# Antibody Fv variants against a Hymenobacter sorting-domain protein

The target was a secretion system C-terminal sorting domain-containing protein from Hymenobacter.

Target sequence (residues cited without a prefix): MLDRETGGQFVLGQNHPNPYWGETTVPFTLTNGGDVRLDLFDLAGRKVAGINRKGMRAGEHTIALNLSGLGLAAGQYVYQLQVTNSYGVYRQSKTMTAG

Starting Fv (heavy chain H:, light chain L:, each numbered sequentially): VH: QVQLVQSGAEVKKPGSSVKVSCKASGYILRSYRLHWVRQAPGQGLEWMGVIFLKLFLIDYNQRFKGRVTITADESTSTAYMELSSLRSEDTAVYYCARLAKDSLNFDYWGQGTLVTVSS VL: DIVMTQTPLSLSVTPGQPASISCRSSRSLLGSDGESALHWYLQKPGQSPQLLIYKASNRDIGVPDRFSGSGSGTDFTLKISRVEAEDVGVYYCSQGLQIRPTFGQGTKLEIK

Here is the predicted structure of the unmutated complex.
Amino acid sequence: MLDRETGGQFVLGQNHPNPYWGETTVPFTLTNGGDVRLDLFDLAGRKVAGINRKGMRAGEHTIALNLSGLGLAAGQYVYQLQVTNSYGVYRQSKTMTAG
Amino acid sequence: QVQLVQSGAEVKKPGSSVKVSCKASGYILRSYRLHWVRQAPGQGLEWMGVIFLKLFLIDYNQRFKGRVTITADESTSTAYMELSSLRSEDTAVYYCARLAKDSLNFDYWGQGTLVTVSS
Amino acid sequence: DIVMTQTPLSLSVTPGQPASISCRSSRSLLGSDGESALHWYLQKPGQSPQLLIYKASNRDIGVPDRFSGSGSGTDFTLKISRVEAEDVGVYYCSQGLQIRPTFGQGTKLEIK
Repeated sequence: MLDRETGGQFVLGQNHPNPYWGETTVPFTLTNGGDVRLDLFDLAGRKVAGINRKGMRAGEHTIALNLSGLGLAAGQYVYQLQVTNSYGVYRQSKTMTAG
Repeated sequence: QVQLVQSGAEVKKPGSSVKVSCKASGYILRSYRLHWVRQAPGQGLEWMGVIFLKLFLIDYNQRFKGRVTITADESTSTAYMELSSLRSEDTAVYYCARLAKDSLNFDYWGQGTLVTVSS
Repeated sequence: DIVMTQTPLSLSVTPGQPASISCRSSRSLLGSDGESALHWYLQKPGQSPQLLIYKASNRDIGVPDRFSGSGSGTDFTLKISRVEAEDVGVYYCSQGLQIRPTFGQGTKLEIK
């Protein structure tokens, strides 16, 4: 059911490297152009960071994360991609693990 | 009072599927991680997957190779775990369990659902 | 995955005598909060698991004080000061440091 929350509007990839060492890259593919938000949550579900990208075209994209630059301790986090376009708002999350 | 009530025992043939329900009461289902864990006869506990509706997160143990599907219906406060392509080694008691928010331990467990796969 | 190793796997105890169960993790369970994400569960015969001890040493509500947990990092111990008949079952340690939990093999406690 949560897989259906993307509405066919994007594919969220697994971050690489995973395990990560301070930096990692989140890949994703947009079916249609739109606005993108990548949020990080701790394992208790508290939001600890977010990155916005507006006006992205359809196709393949990446967002680079520098966790030390975000002031975050090494650890396991949940990353969530939110895509907003003319069809609606869609979300999916995955986990990343510190090396 | 928090309670997790699971569906009843099932006897299944190899190759079929089973869908186990877990009805949550006394809390808001979306606010907590809910895990599925199974226990084969005489064996220990094996993690199957997790759903955390608040974060739009579902994750699975890769050992099951896509045979597990975890879903939830918030209107009935019920989570589901479906295991497909059943094998005799899938005979087990299946549990749902809630994860406490801050201490991150399992604070409530369902009563368990025995699934027997016989040839 | 974080591997959890329990010893012993089986324990036979005369009522009134103490019992001790060891749990070792393949990596440190120390969290950023300074506490170890190690939890103990008891599965009584015919029942689902139930929480005994969370974060190494904290007893859950209603757990008798004859149960105590200790340890930090990778080495943890559950002690029962005087075993009673109601304590029979299988004891599991588990790590909660990662979203995927892992469990020890279990320690079966029986009364002699």

All structures and binding effects were computed, and none was measured.

## H:Phe56Tyr, H:Ile58Arg and H:Leu104Tyr

In CDR-H2, H:Phe56 lay against Leu2, Glu5 and Arg91, and H:Ile58 against Leu2. H:Leu104 in CDR-H3 grazed Leu43. The candidate was a better predicted binder and became the working design.

H:Tyr56 hydrogen-bonded to Arg91, retaining its packing there and its backbone bond with Ser93. H:Arg58 formed a salt bridge with Glu5. H:Tyr104 packed against Leu43 and Ala44 and bonded to the Ala44 backbone. These polar pairings probably outweighed the lost Leu2 contacts, although no change was isolated.

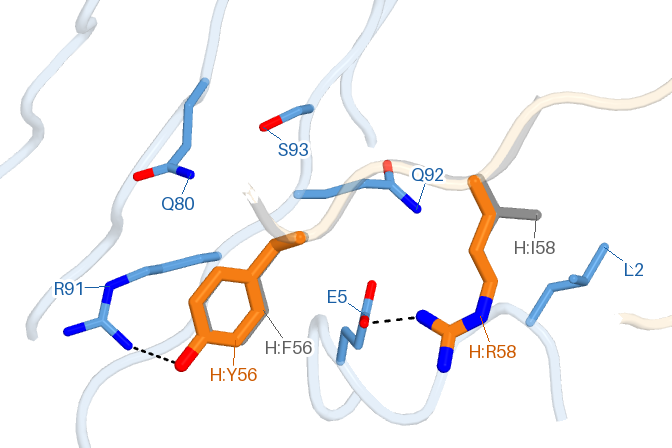
H:Phe56Tyr and H:Ile58Arg near Glu5, Arg91 and Ser93, with old side chains gray, new ones orange and target residues blue. Each close-up shows one of several predicted models, with close polar atoms joined by dashes; the text follows the consensus of the predictions, so the two can differ.

## H:Tyr104Leu, L:Glu35Asn and L:Ala37Leu

H:Tyr104 engaged Leu43 and Ala44, while the two CDR-L1 residues had no persistent target contact. Predicted binding was weaker, and the working design was kept.

None of the new residues held a contact. Losing the tyrosine's interactions may have mattered in this background, but indirect light-chain effects were also possible.

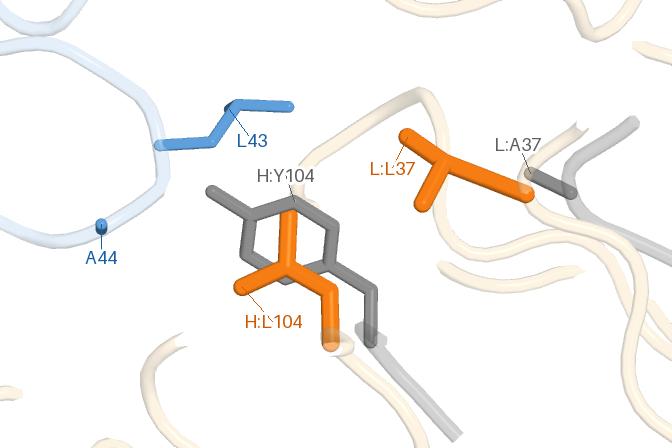
H:Tyr104Leu and L:Ala37Leu with Leu43 and Ala44.

## H:Ser31Asp, H:Tyr104Leu and L:Glu35Asn

Of these residues, only H:Tyr104 consistently touched the target; H:Ser31 lay in CDR-H1. The combination was computed to be unfavorable and was dropped.

H:Leu104 reached Leu43 but not Ala44, and the other new residues engaged nothing. This and the preceding candidate shared both H:Tyr104Leu and L:Glu35Asn, so neither change could be singled out.

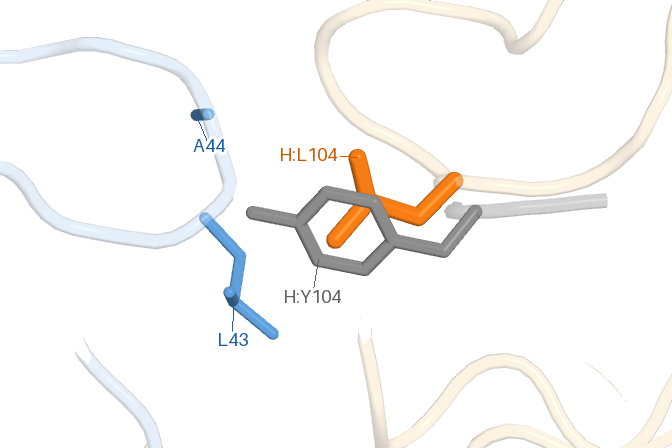
H:Tyr104Leu beside Leu43 and Ala44.

## H:Leu55Phe, H:Tyr56Val and H:Arg58Lys

H:Leu55 nestled against Phe41, Gly45 and Val78, with its backbone bonded to Gln80 and Ser93. H:Tyr56 bonded to Arg91 and Ser93, and H:Arg58 paired with Glu5. The changes were expected to reduce affinity sharply and were rejected.

No reliable binding mode emerged. Phenylalanine may have crowded the leucine's site, while valine offered neither a ring nor a hydroxyl to Arg91.

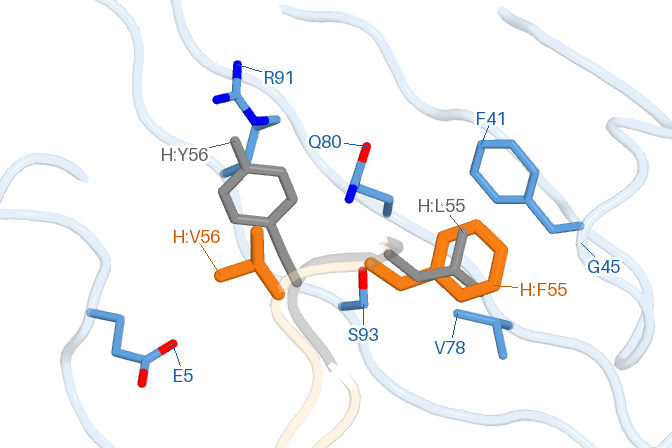
H:Leu55Phe and H:Tyr56Val near Phe41, Val78, Arg91 and Ser93.

## H:Tyr56Ser, H:Asp102Leu and L:Ile99Phe

H:Tyr56 engaged Arg91 and Ser93, and H:Asp102 in CDR-H3 brushed Arg46. L:Ile99 in CDR-L3 touched Thr95 and made a backbone bond to Gln76. This was a much poorer predicted binder and was discarded.

The Fv docked differently, with L:Phe99 against Asn32, Asn85, Ser86 and Tyr87 and its backbone bonded to Asn32. Neither new heavy-chain residue held a contact. Removing the tyrosine ring plausibly destabilized the original arrangement.

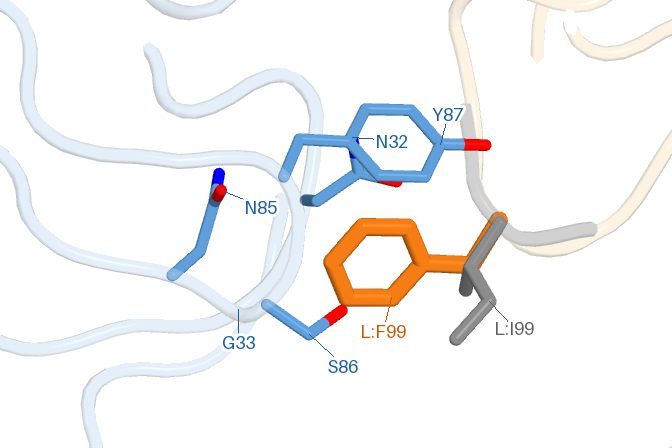
L:Ile99Phe near Asn32, Asn85, Ser86 and Tyr87, with the old binder superposed on the new pose.

## H:Lys54Leu, H:Tyr56Phe and H:Arg58Leu

H:Lys54 skimmed Gly45, while its CDR-H2 neighbors H:Tyr56 and H:Arg58 made polar contacts with Arg91 and Glu5. The set was predicted to be harmful, leaving the working design in place.

H:Phe56 preserved the Arg91 packing and Ser93 backbone bond but lacked a hydroxyl. H:Leu58 lost Glu5, and H:Leu54 only grazed Gly45 and Gln80. Hydrophobic groups apparently served these charged target residues less well.

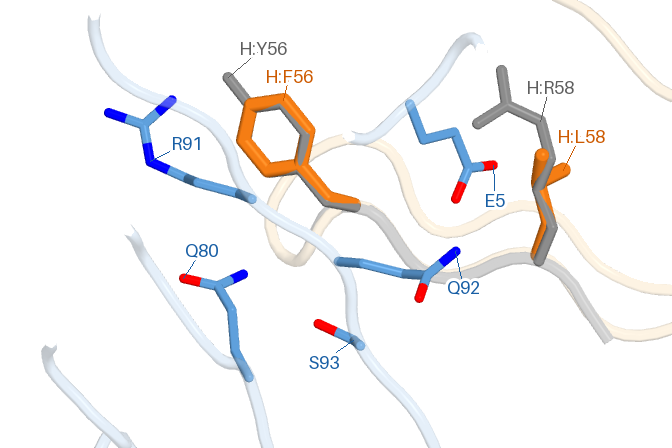
H:Tyr56Phe and H:Arg58Leu near Glu5, Arg91 and Ser93.

## H:Arg33Gly, H:Phe52Leu and H:Tyr104Asp

All three residues faced one target loop: H:Arg33 in CDR-H1 brushed Leu43, H:Phe52 in CDR-H2 covered Ala44 and Gly45, and H:Tyr104 engaged Leu43 and Ala44. Predicted binding was far weaker, so the candidate was set aside.

The complex could not be modelled with confidence. Removing both rings and placing a carboxylate beside this nonpolar stretch was a likely cause.

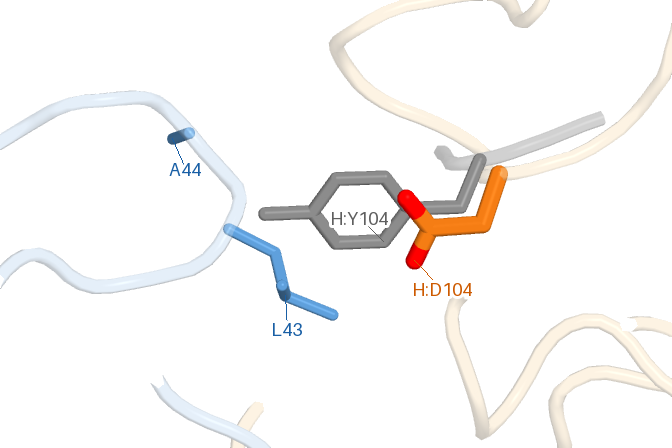
H:Tyr104Asp next to Leu43 and Ala44.

## H:Arg33Trp, H:Phe52Ile and H:Arg58Tyr

H:Arg33 lightly touched Leu43, H:Phe52 rested on Ala44 and Gly45, and H:Arg58 paired with Glu5. These changes were computed to be strongly unfavorable and were not retained.

The Fv's placement was uncertain. Tyrosine could not supply a salt bridge, and branched isoleucine may have covered the loop less well than a flat ring.

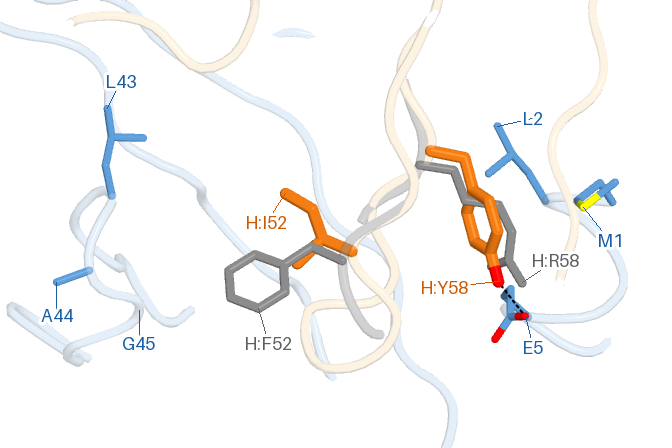
H:Arg58Tyr and H:Phe52Ile near Glu5, Ala44 and Gly45.

## H:Arg33Ser, H:Phe52Glu and H:Lys101Glu

H:Phe52 packed against Ala44 and Gly45, whereas H:Arg33 and the CDR-H3 residue H:Lys101 made glancing contacts with Leu43 and Ala44, respectively. A large reduction in affinity was expected, and the working design stood.

No dependable pose was found. The glutamates brought negative charge toward a nonpolar patch adjoining Asp42, probably making burial costly.

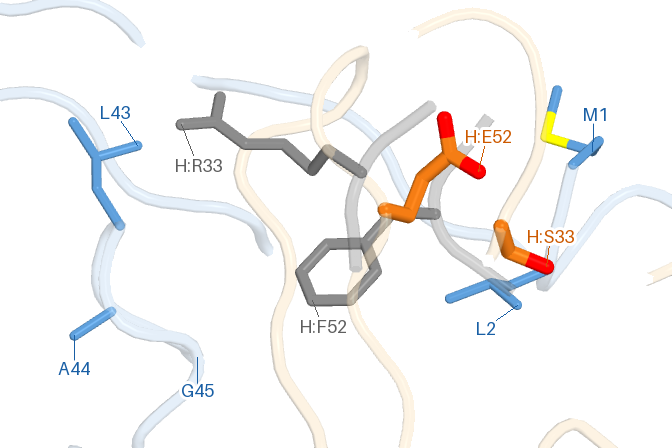
H:Phe52Glu and H:Arg33Ser near Leu43, Ala44 and Gly45.

## H:Leu55His, H:Arg58Tyr and H:Tyr104Ile

The original residues contacted the Phe41–Gly45–Val78 patch, Glu5 and the Leu43–Ala44 loop, respectively. The candidate was a far poorer predicted binder and was not adopted.

Its binding mode was unresolved. Polar histidine likely suited the hydrophobic patch poorly, and the group that paired with Glu5 was removed at the same time.

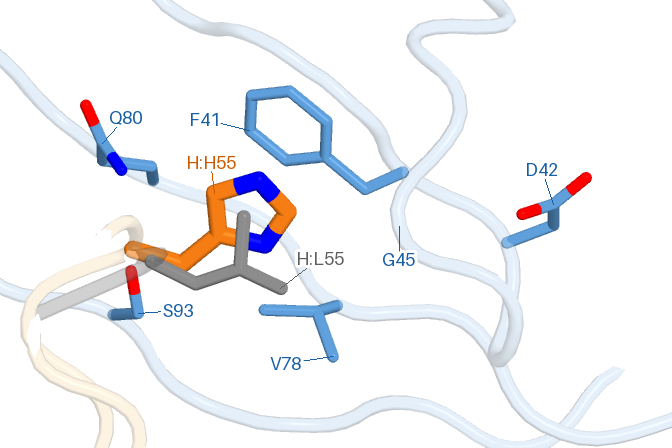
H:Leu55His among Phe41, Gly45, Val78 and Gln80.

## H:Phe52His, L:Gln98Met and L:Ile99Gln

H:Phe52 covered Ala44 and Gly45. In CDR-L3, L:Gln98 and L:Ile99 both engaged Gln76, and the latter also touched Thr95. The changes were predicted to be very harmful and were dropped.

The Fv shifted: L:Met98 met Thr97, L:Gln99 hydrogen-bonded to Thr95, and the L:Leu97 backbone bonded to Gln76. However, H:His52 held no contact, H:Tyr104 lost Ala44, and H:Leu57 lost Thr95. The new light-chain contacts apparently could not offset the loosened heavy chain.

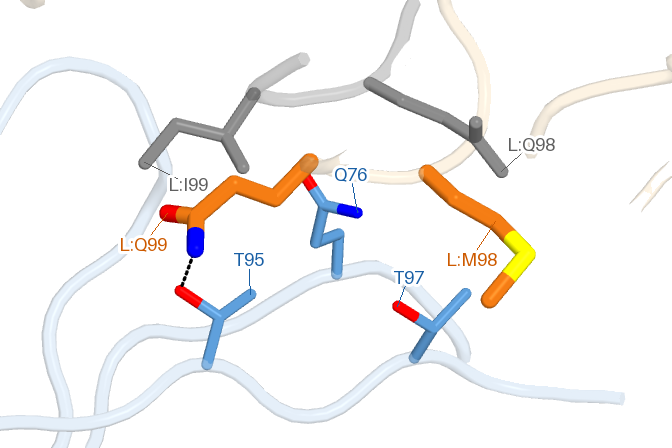
L:Ile99Gln and L:Gln98Met with Gln76, Thr95 and Thr97.

## H:Arg33Ile, H:Tyr56His and L:Gln98Trp

H:Arg33 grazed Leu43, H:Tyr56 engaged Arg91 and Ser93, and L:Gln98 lay against Gln76. Predicted binding was weaker, and the working design was unchanged.

H:Ile33 still grazed Leu43, and L:Trp98 touched Thr97 as well as Gln76. H:His56 kept the packing and backbone bond but made no hydrogen bond to Arg91. That loss, together with H:Tyr104 disengaging from Ala44, may have explained the decline.

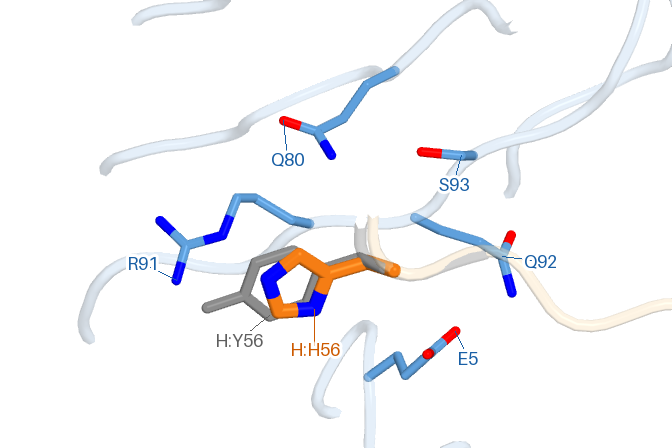
H:Tyr56His near Gln80, Arg91 and Ser93.

## H:Phe52Leu, H:Leu55Ile and H:Tyr104Ile

H:Phe52 and H:Tyr104 lay along the Leu43–Gly45 loop, and H:Leu55 occupied the Phe41–Gly45–Val78 patch. The combination was computed to be highly unfavorable and was rejected.

H:Ile55 reproduced the leucine's contacts, and H:Tyr56 gained a backbone bond to Ser93. Yet H:Leu52 only skimmed Leu43 and Gly45, H:Ile104 held no contact, and H:Leu57 lost Lys94 and Thr95. Poorer packing around residue 55 thus seemed the likelier cause.

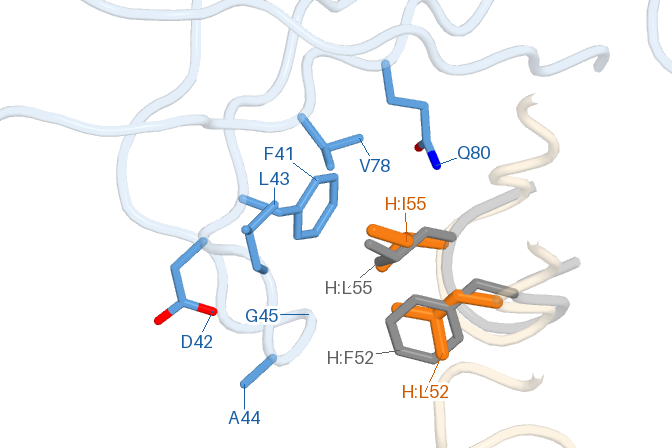
H:Leu55Ile and H:Phe52Leu near Phe41, Leu43, Gly45 and Val78.

## H:Arg58Met, H:Tyr104His and L:Leu97Phe

H:Arg58 paired with Glu5, H:Tyr104 engaged Leu43 and Ala44, and L:Leu97 in CDR-L3 brushed Leu43. The changes were expected to reduce affinity substantially and were not carried forward.

H:Met58 touched Glu5 but offered no charge, H:His104 retained only Leu43, and L:Phe97 made slight contact with Leu43 and Gln76. The missing salt bridge probably contributed.

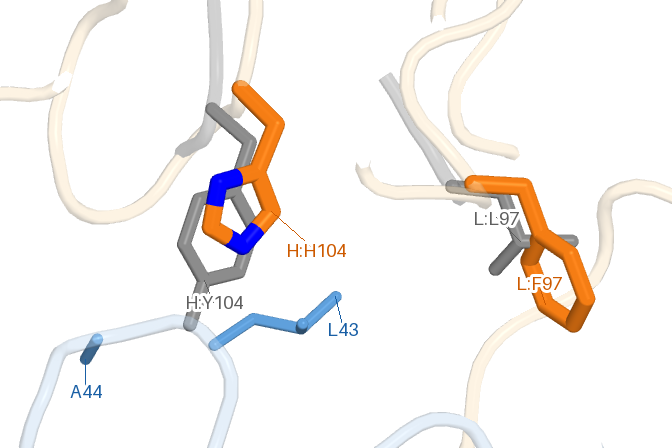
H:Tyr104His and L:Leu97Phe with Leu43 and Ala44.

## H:Leu57Tyr, H:Asp102Val and H:Tyr104His

H:Leu57 in CDR-H2 lay across the strand residues Val78, Ser93, Lys94 and Thr95. H:Asp102 brushed Arg46, and H:Tyr104 engaged Leu43 and Ala44. Predicted binding was much weaker, and the working design remained.

No trustworthy complex was obtained. A tyrosine at 57 may have been too bulky to sit against the strands, although it was not tested alone.

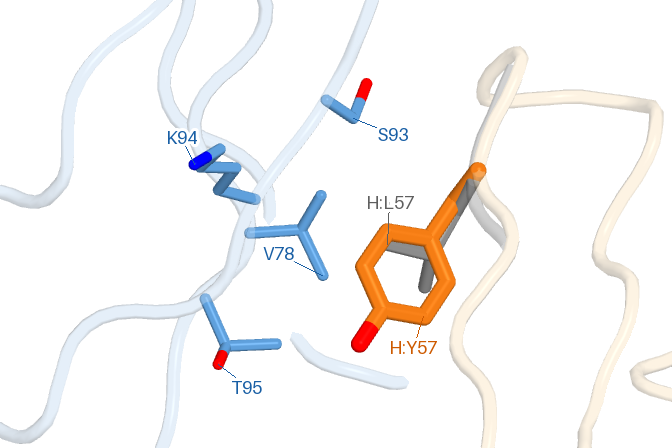
H:Leu57Tyr against Val78, Ser93, Lys94 and Thr95.

## H:Arg33Ala, H:Tyr104Leu and L:Gly31Val

H:Arg33 grazed Leu43, H:Tyr104 engaged Leu43 and Ala44, and L:Gly31 in CDR-L1 had no lasting contact. The set was predicted to be helpful and became the working design.

H:Leu104 packed against Leu43, while H:Ala33 and L:Val31 engaged nothing. Elsewhere, H:Lys54 gained a hydrogen bond to the Gly45 backbone, and L:Ile99 lost Thr95. Shortening residue 33 may have let CDR-H2 settle, but the contacts did not establish this. H:Tyr104Leu had also appeared in poorer predicted binders, so the tyrosine's value seemed to depend on context.

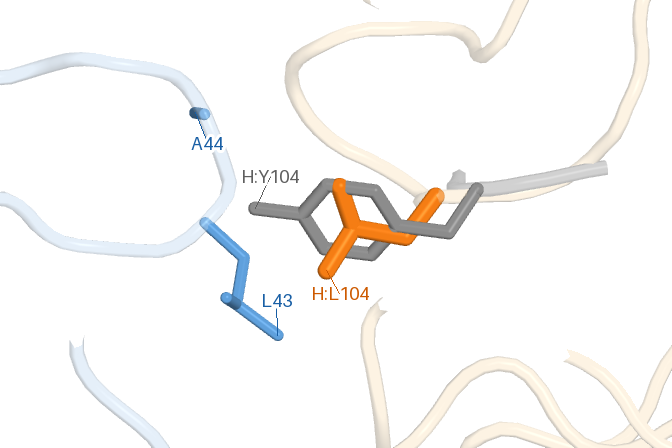
H:Tyr104Leu alongside Leu43 and Ala44.

## H:Asn105Ser, L:Glu35Asn and L:Pro101Ala

These residues, in CDR-H3, CDR-L1 and CDR-L3 respectively, had no persistent target contacts. The changes were expected to enhance affinity and were adopted into the working design.

The replacements also held no contacts. However, H:Leu57 gained packing with Val78, H:Leu104 reached Ala44, and L:Arg27 bonded to the Ala98 backbone, while H:Asp102 lost a salt bridge with Arg46. The effect was presumably indirect, perhaps through loop positioning, and could not be assigned to one change.

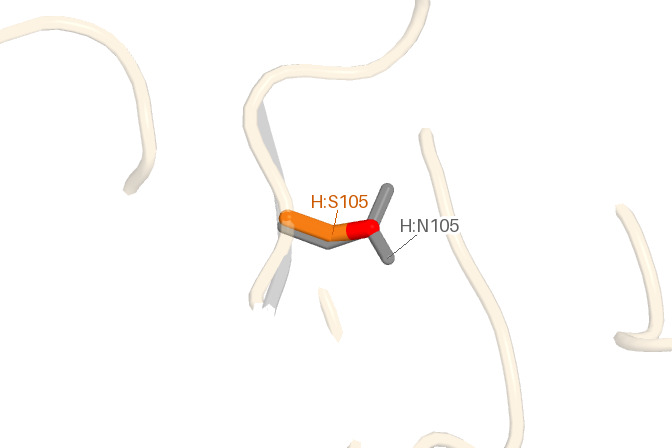
H:Asn105Ser, with no target residue close enough to be drawn.

## Overall design and target preferences

This last candidate was the best overall, a far better predicted binder than the starting Fv, with a confidently modelled interface. It carried H:Arg33Ala, H:Phe56Tyr, H:Ile58Arg, H:Asn105Ser, L:Gly31Val, L:Glu35Asn and L:Pro101Ala.

Final Fv: VH: QVQLVQSGAEVKKPGSSVKVSCKASGYILRSYALHWVRQAPGQGLEWMGVIFLKLYLRDYNQRFKGRVTITADESTSTAYMELSSLRSEDTAVYYCARLAKDSLSFDYWGQGTLVTVSS VL: DIVMTQTPLSLSVTPGQPASISCRSSRSLLVSDGNSALHWYLQKPGQSPQLLIYKASNRDIGVPDRFSGSGSGTDFTLKISRVEAEDVGVYYCSQGLQIRATFGQGTKLEIK

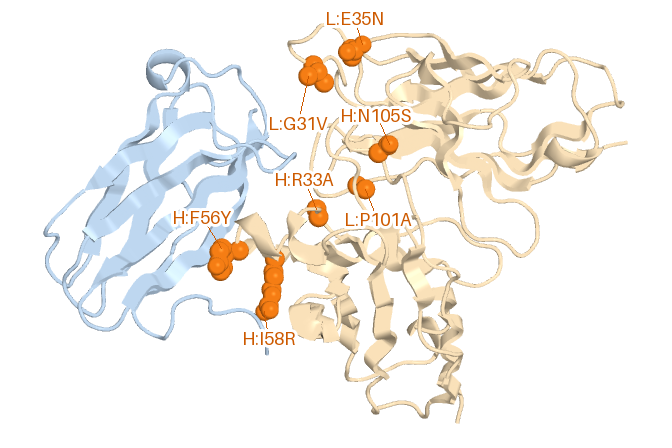
The whole final complex, with the target pale blue, the binder pale orange and side chains that differ from the start as orange spheres.

Because changes always came in groups, the preferences were inferences. The predictions favored an interface carried by CDR-H2, with a flat hydrophobic ring at H:Phe52 over Ala44 and Gly45, and aliphatic side chains at H:Leu55 and H:Leu57 against Phe41, Val78 and the Ser93–Thr95 strand. Backbone bonds to Gln80 and Ser93 aligned the loop. Around that core, the favored design had polar partners: H:Tyr56 for Arg91, H:Arg58 for Glu5 and H:Lys54 for the Gly45 backbone.

Support came from leucine or, depending on context, tyrosine at H:104 against Leu43 and Ala44. L:Gln98 and L:Ile99 engaged Gln76, and L:Arg27 bonded to the backbone of Ala98 and Gly99.

The predictions disfavored candidates that replaced H:Phe52, put larger or polar rings at H:55 or H:57, gave up H:Tyr56 or H:Arg58, or placed acidic side chains against the Leu43–Gly45 loop.